Fitting a minibinder to a SET domain methyltransferase

The site poses a mixed chemical problem: aromatic and aliphatic side chains that need covering lie close to charged ones that need water or a partner. The target is a SET domain-containing protein-lysine N-methyltransferase from Mesorhizobium sp., and the binder is a helical protein of 68 residues. All structures and effects here come from computation, not experiment.

Target sequence: MTDRIFDRCNAVYVKNVRCKGRGVFANVPFKVGDVIDRAPTWAFEGDEATILNRTGLIEYYFVRDDLQREGNNRVVGYVVFGFISLVNHSSNPNAETIWTDGEAGAWASIVAIKDIMVDEEITHRYKNIPDYPSKVKFIE

Starting binder: SFEILLEVAEMFGKKRPGMSLSQFLHLLVLIFFAMVDEGEVTDEDEEEFNRYAAEAMRIFEKYKRENQ

The two are predicted to dock like this:
């Protein structure tokens, strides 16, 4: 119990995963289609990414694959404020990240794509991996 | 090294003068934890962060004021 940090709804918890850092785990069962968490984001542009890539944030920020590039759109990445940022990558994930745009900016939701049992690690596939800097590594 | 925080401060102060000091500090804290998550955090690391964060806050506020 002391190695777990729970969210406010007790639906997920965080603990260390050997060789992966922290991970997010189910504290209740989820069914396909359940929203596990929603979080606001902070969008940043390419010149900002140049500096942020020289910090540790390079391993935590997200690139979206659901955007069409617009002529003047300079946004290249998002910091996600919530448990979603701690969810580890898997090539065979049980969840996916879905984006919603609105007046309050971009929001990320993590949604179950399989039934998830209690104590199972929640994972997603990082999308647009070729758009991440080459030194970012993914551990499975 | 946390010297990068000074470059972050200058860029964000110029590019995002609408960002509040609290929002900028939150960014610095996120950077701190992301950078130390790769290894053991020492008292020297925390002291170094605190020194550079304090200077970064001054730089951010300077450029924020100049670009509002």
């Amino acid at each position: 119990m002391t190695d777990r940090i729970f969210d406010r709804c007790n639906a997920v918890y965080v603990k260390n995963v050997r060789c992966k850092g922290r991970g997010v785990f189910a504290n209740v069962p989820f069914k396909v289609g359940d929203v596990i968490d929603r979080a606001p984001t902070w969008a940043f542009e390419g010149d900002e990414a140049t500096i942020l890539n020289r910090t540790g944030l390079i391993e935590y920020y997200f690139v979206r694959d659901d955007l069409q590039r617009e002529g003047n759109n300079r946004v290249v990445g998002y910091v996600v404020f919530g448990f979603i940022s701690l969810v580890n990558h898997s090539s065979n994930p049980n969840a996916e990240t879905i984006w919603t745009d609105g007046e309050a900016g971009a929001w990320a939701s993590i949604v179950a794509i399989k039934d998830i049992m209690v104590d199972e690690e929640i994972t997603h596939r990082y999308k647009n991996i070729p758009d991440y800097p080459s030194k970012v590594k993914f551990i499975e | 090294s946390f010297e990068i925080l000074l470059e972050v401060a200058e860029m964000f102060g110029k590019k995002r003068p609408g960002m509040s000091l609290s929002q900028f500090l939150h960014l610095l804290v996120l950077i701190f934890f992301a950078m130390v998550d790769e290894g053991e955090v020492t008292d020297e690391d925390e002291e170094e962060f605190n020194r550079y964060a304090a200077e970064a806050m001054r730089i951010f506020e300077k450029y924020k004021r100049e670009n509002q």

Mutations are always in the binder, and each mutant is compared with the working design, the best so far.

We begin with K to L at position 15, in helix 1. K15 forms a salt bridge with target D47 but lies near the like charge of R74. The predicted consequence for complex formation is a loss. The mutant cannot be placed reliably, so we can only infer that the lost charge pairing matters.

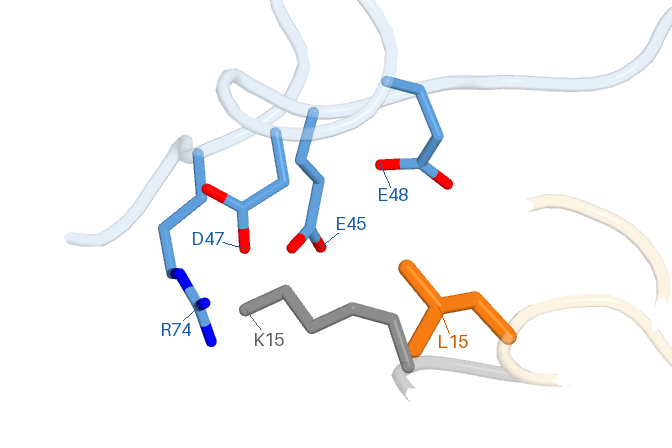
K to L at position 15 near target E45, D47, E48 and R74, with the old side chain gray, the new one orange and target residues blue. Here and below, any dashes link polar atoms that lie close in one sampled model; the text goes by what most predictions agree on, which may be fewer bonds.

Next is E to V at position 7, whose glutamate pairs with target R54. Given this mutation, the binder is expected to roughly equal the working design. Its pose is uncertain, which only tentatively suggests that the salt bridge is dispensable. E7 stays.

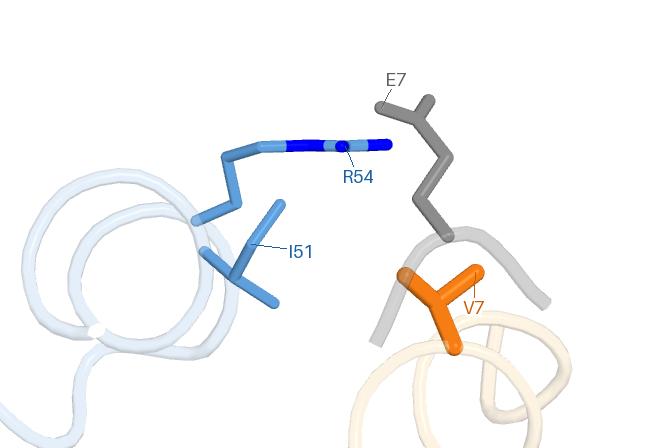
E to V at position 7, beside target I51 and R54.

In helix 2, D to N at position 37 alters a residue that hydrogen-bonds to target Y60. The binder is expected to bind about as tightly. N37 has no lasting contact, and gains elsewhere may offset the losses. We keep D37.

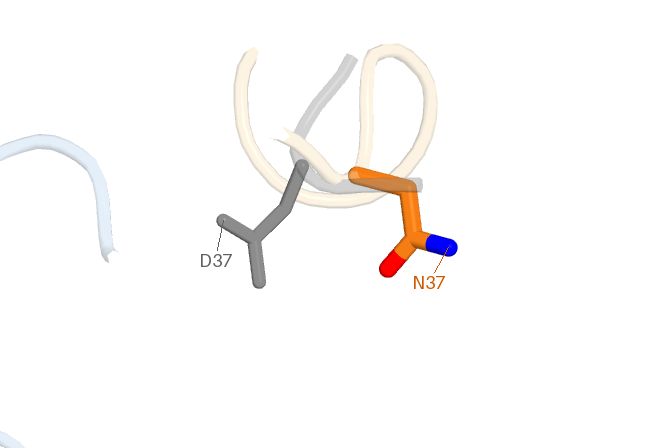
D to N at position 37, with the old binder overlaid on the new pose and no target residue near enough to draw.

E to D at position 7 shortens the partner of target R54. For this mutant, we expect binding on par with the working design's. D7 preserves the salt bridge and touches I51, so either acid seems to serve. E7 remains.

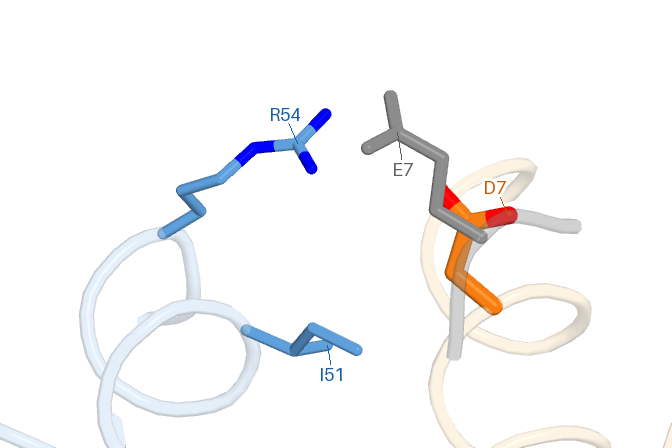
E to D at position 7, beside target I51 and R54.

Consider L to E at position 30, where leucine rests against target F81. This is predicted to hurt binding. No dependable pose emerges, but a carboxylate would probably be costly to bury on this largely nonpolar surface.

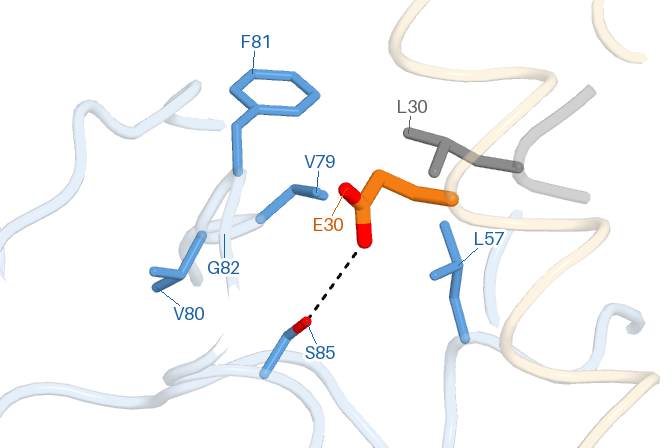
L to E at position 30, near target L57, V79, F81 and S85.

The next mutant combines L to F at position 30 with I to L at position 31. L30 touches target F81, and I31 touches T55 and L57. The predicted effect on complex formation is negligible. F30 spreads over L57, Y60, V79, F81 and S85, and L31 adds L52, but binder A34 loses G56 and L57. The packing may simply be redistributed, and neither mutation is kept.

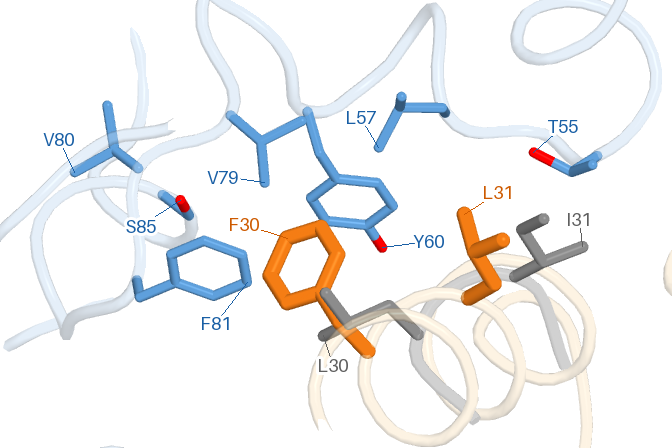
L to F at position 30 and I to L at position 31, near target T55, L57, Y60 and F81.

R to H at position 16 falls in the loop after helix 1. R16 lies against target W42, hydrogen-bonds to the A43 backbone and pairs with E48. The mutant is expected to surpass the working design. H16 both touches and hydrogen-bonds to W42 and E48, so a compact polar ring seems to suit this junction of aromatic and acid. H16 is carried forward.

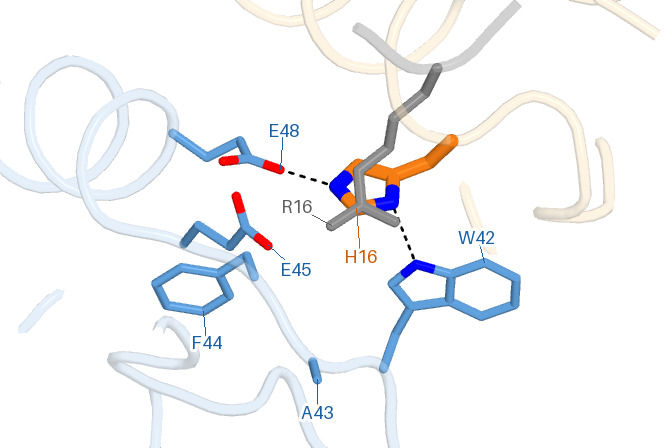
R to H at position 16, near target W42, A43 and E48.

Now come F to V at position 12, F to Y at position 33 and N to R at position 50. F12 touches target E48 and L52, F33 touches R22 and Y60, and N50, in helix 3, has no steady partner. With these mutations, the binder is expected to bind more tightly. V12 meets W42, Y33 retains the old contacts, R50 makes none, and binder M11 gains L52. The credit cannot be divided, and all three are kept.

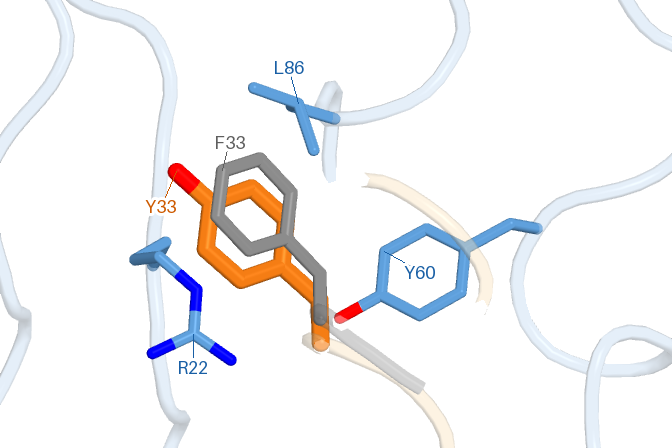
F to Y at position 33, near target R22, Y60 and L86.

H to F at position 26 changes a helix 2 residue lying against target F81 and G82. For this mutant, we expect much stronger binding. F26 holds both and extends to S85, while binder L30 gains L57. A flat, nonpolar ring probably covers F81 and the exposed surface at the glycine without burying histidine's polar nitrogens. F26 joins the working design.

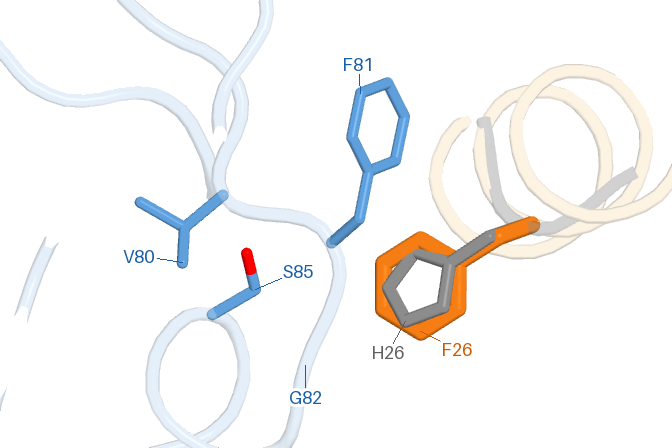
H to F at position 26, near target F81, G82 and S85.

Take F to E at position 26, replacing the ring that covers target F81, G82 and S85. This is predicted to hurt binding badly. E26 reaches only F81, and binder L30 loses L57 and Y60. Lost coverage and an unpaired charge are both plausible causes.

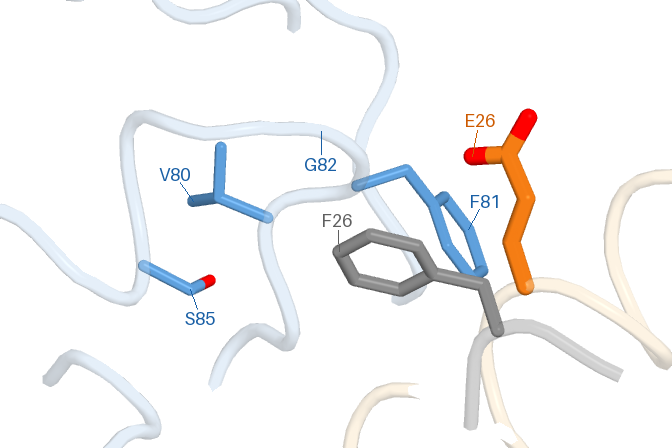
F to E at position 26, near target F81, G82 and S85.

We next combine E to A at position 7, M to L at position 19 and F to M at position 26. On the target, E7 meets I51 and R54, M19 meets W42 and F81, and F26 meets F81, G82 and S85. The predicted consequence is a large loss. A7 falls out of contact, L19 keeps the same partners, and M26 retains only F81. This mutant alone cannot assign the blame.

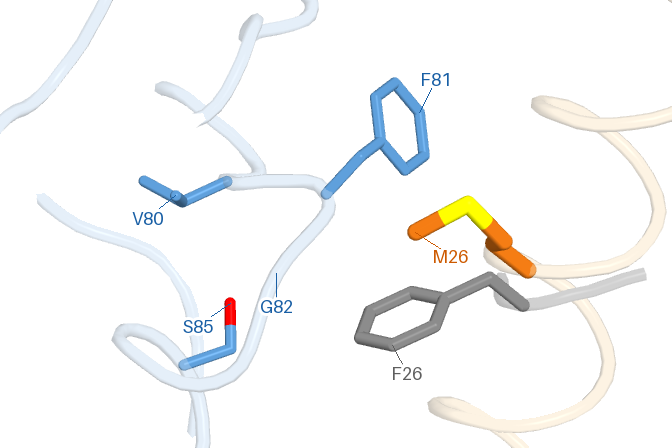
F to M at position 26 in the triple mutant, near target F81, G82 and S85.

F to M at position 26 is then made by itself, again removing the ring from target F81, G82 and S85. The mutant is expected to fall far short of the working design. M26 touches just F81, which could account for the previous result too. Hydrophobicity is apparently not enough without the ring's shape.

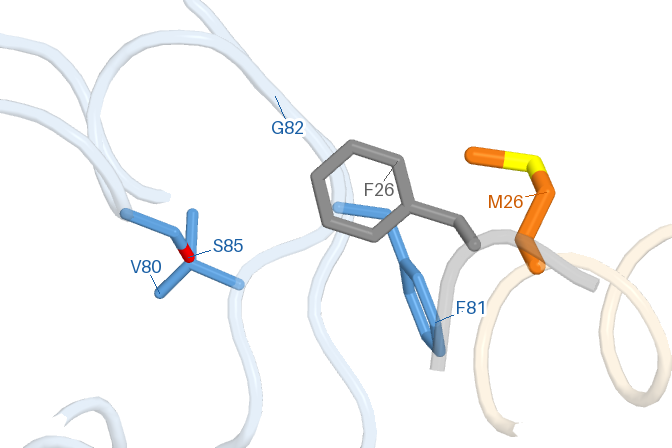
F to M at position 26 alone, near target F81, G82 and S85.

Another mutant carries Q to T at position 23, F to L at position 26 and I to V at position 31. Q23 touches target F81, F26 spans F81, G82 and S85, and I31 touches T55. The binder is expected to bind far less tightly. T23 keeps F81 and V31 adds L57, but L26 loses G82 and S85. The missing ring is the likeliest cause, though it is not isolated here.

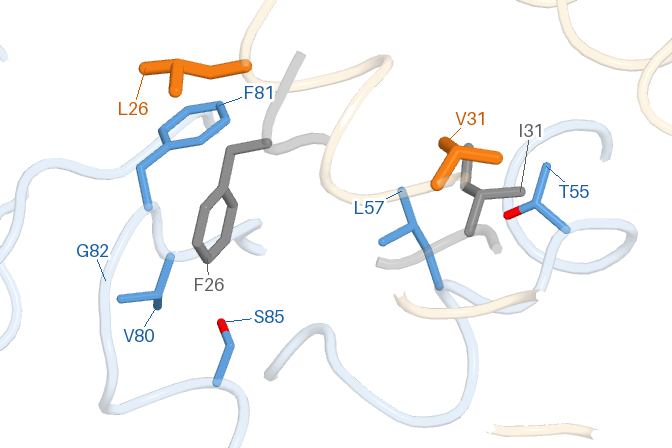
F to L at position 26 and I to V at position 31, near target T55, L57, F81 and G82.

K to R at position 15 comes with V to E at position 36. K15 pairs with target E45 and D47 and touches E48, while V36 has no steady contact. For this mutant, we expect stronger binding. R15 extends its salt bridges to E48, and E36 forms one with R22. Better charge matching at either end of the interface could explain this, and both are kept.

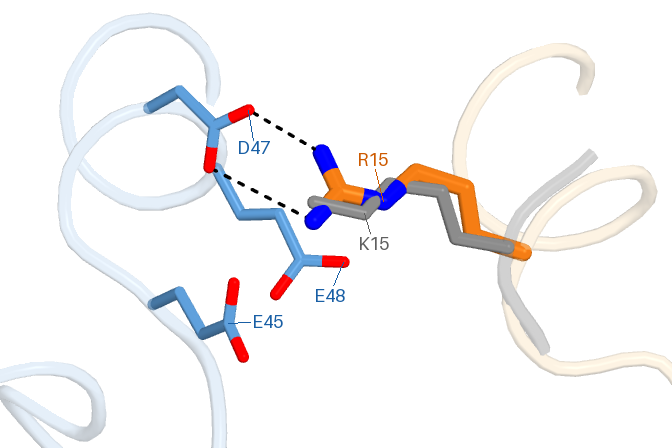
K to R at position 15, near target E45, D47 and E48.

Consider A to I at position 34, where alanine sits against target G56 and Y60. Binding is predicted to suffer greatly. I34 adds L57, yet binder F26 loses S85, Y33 loses Y60 and V8 loses L52. The branched side chain probably props helix 2 away from the surface.

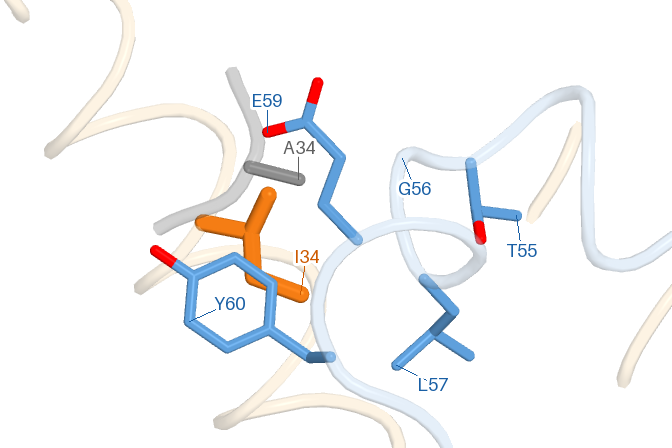
A to I at position 34, near target G56, L57 and Y60.

In helix 1, M to V at position 11 accompanies V to F at position 12. M11 touches target E48, I51 and L52, and V12 touches W42. The predicted effect on complex formation is a loss. V11 reaches only I51, F12 trades W42 for L52, and binder L27 loses W42 and V79. Shorter reach at 11 or extra bulk at 12 could be responsible.

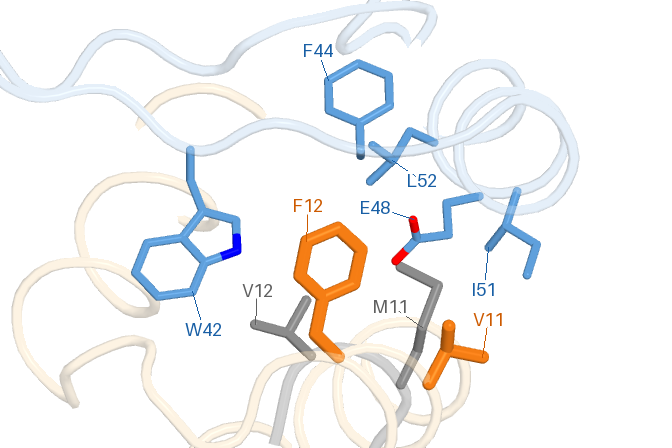
M to V at position 11 and V to F at position 12, near target W42, E48, I51 and L52.

R to P at position 15 replaces the partner of target E45, D47 and E48. The mutant is expected to fall short of the working design. P15 only grazes E48. As with leucine, the missing charge is a likely reason, and proline may also distort the helix.

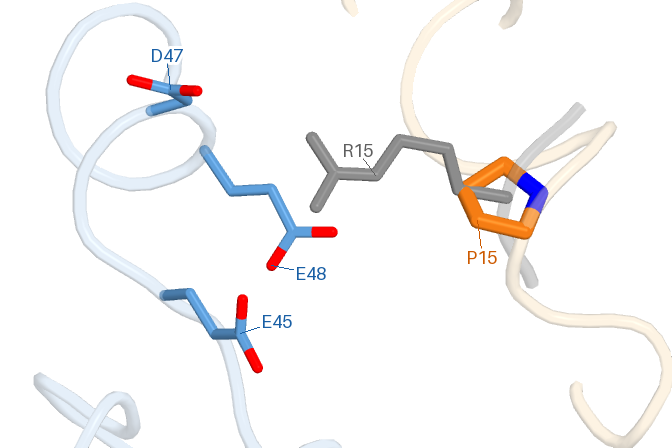
R to P at position 15, near target E45, D47 and E48.

R to K at position 15 offers those same target acids an amine in place of a guanidinium. The binder is expected to bind about as tightly. K15 pairs with D47 and touches E48, so positive charge seems to matter more than which residue supplies it. This also points to E36 as the likelier source of the earlier paired gain. R15 stays.

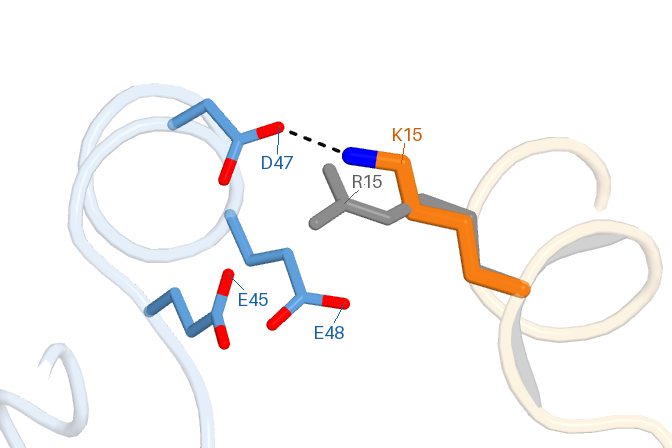
R to K at position 15, near target E45, D47 and E48.

The best design overall carries V12, R15, H16, F26, Y33, E36 and R50. Its modelled interface is confident, and it is predicted to bind far better than the start.

Final binder: SFEILLEVAEMVGKRHPGMSLSQFLFLLVLIFYAMEDEGEVTDEDEEEFRRYAAEAMRIFEKYKRENQ

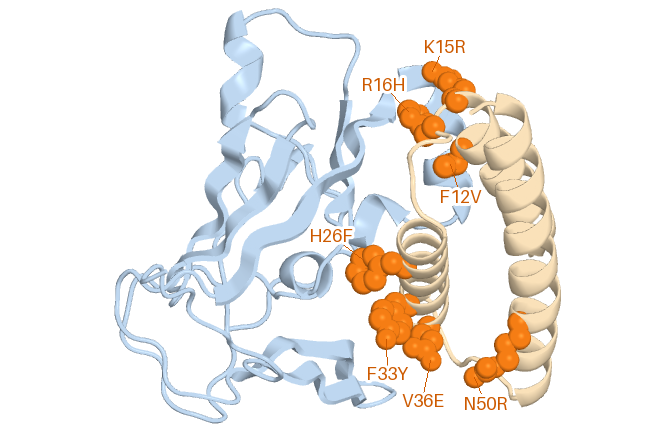
The final complex, with the target pale blue, the binder pale orange and side chains that differ from the start as orange spheres.

For this target, the predictions most clearly favor phenylalanine at binder position 26, over target F81, G82 and S85, and a small residue at 34, against G56 and Y60. They favor lysine or arginine at 15 for the acidic patch of E45, D47 and E48, histidine at 16 between W42 and E48, and nonpolar side chains at 30 and 31 near L57. An acid at 36 facing R22, and methionine at 11 with valine at 12, are supported less directly, while positions 7 and 37 appear tolerant. The predictions argue against acids at 26 or 30, flexible aliphatic chains at 26, bulk at 34 and loss of the charge at 15.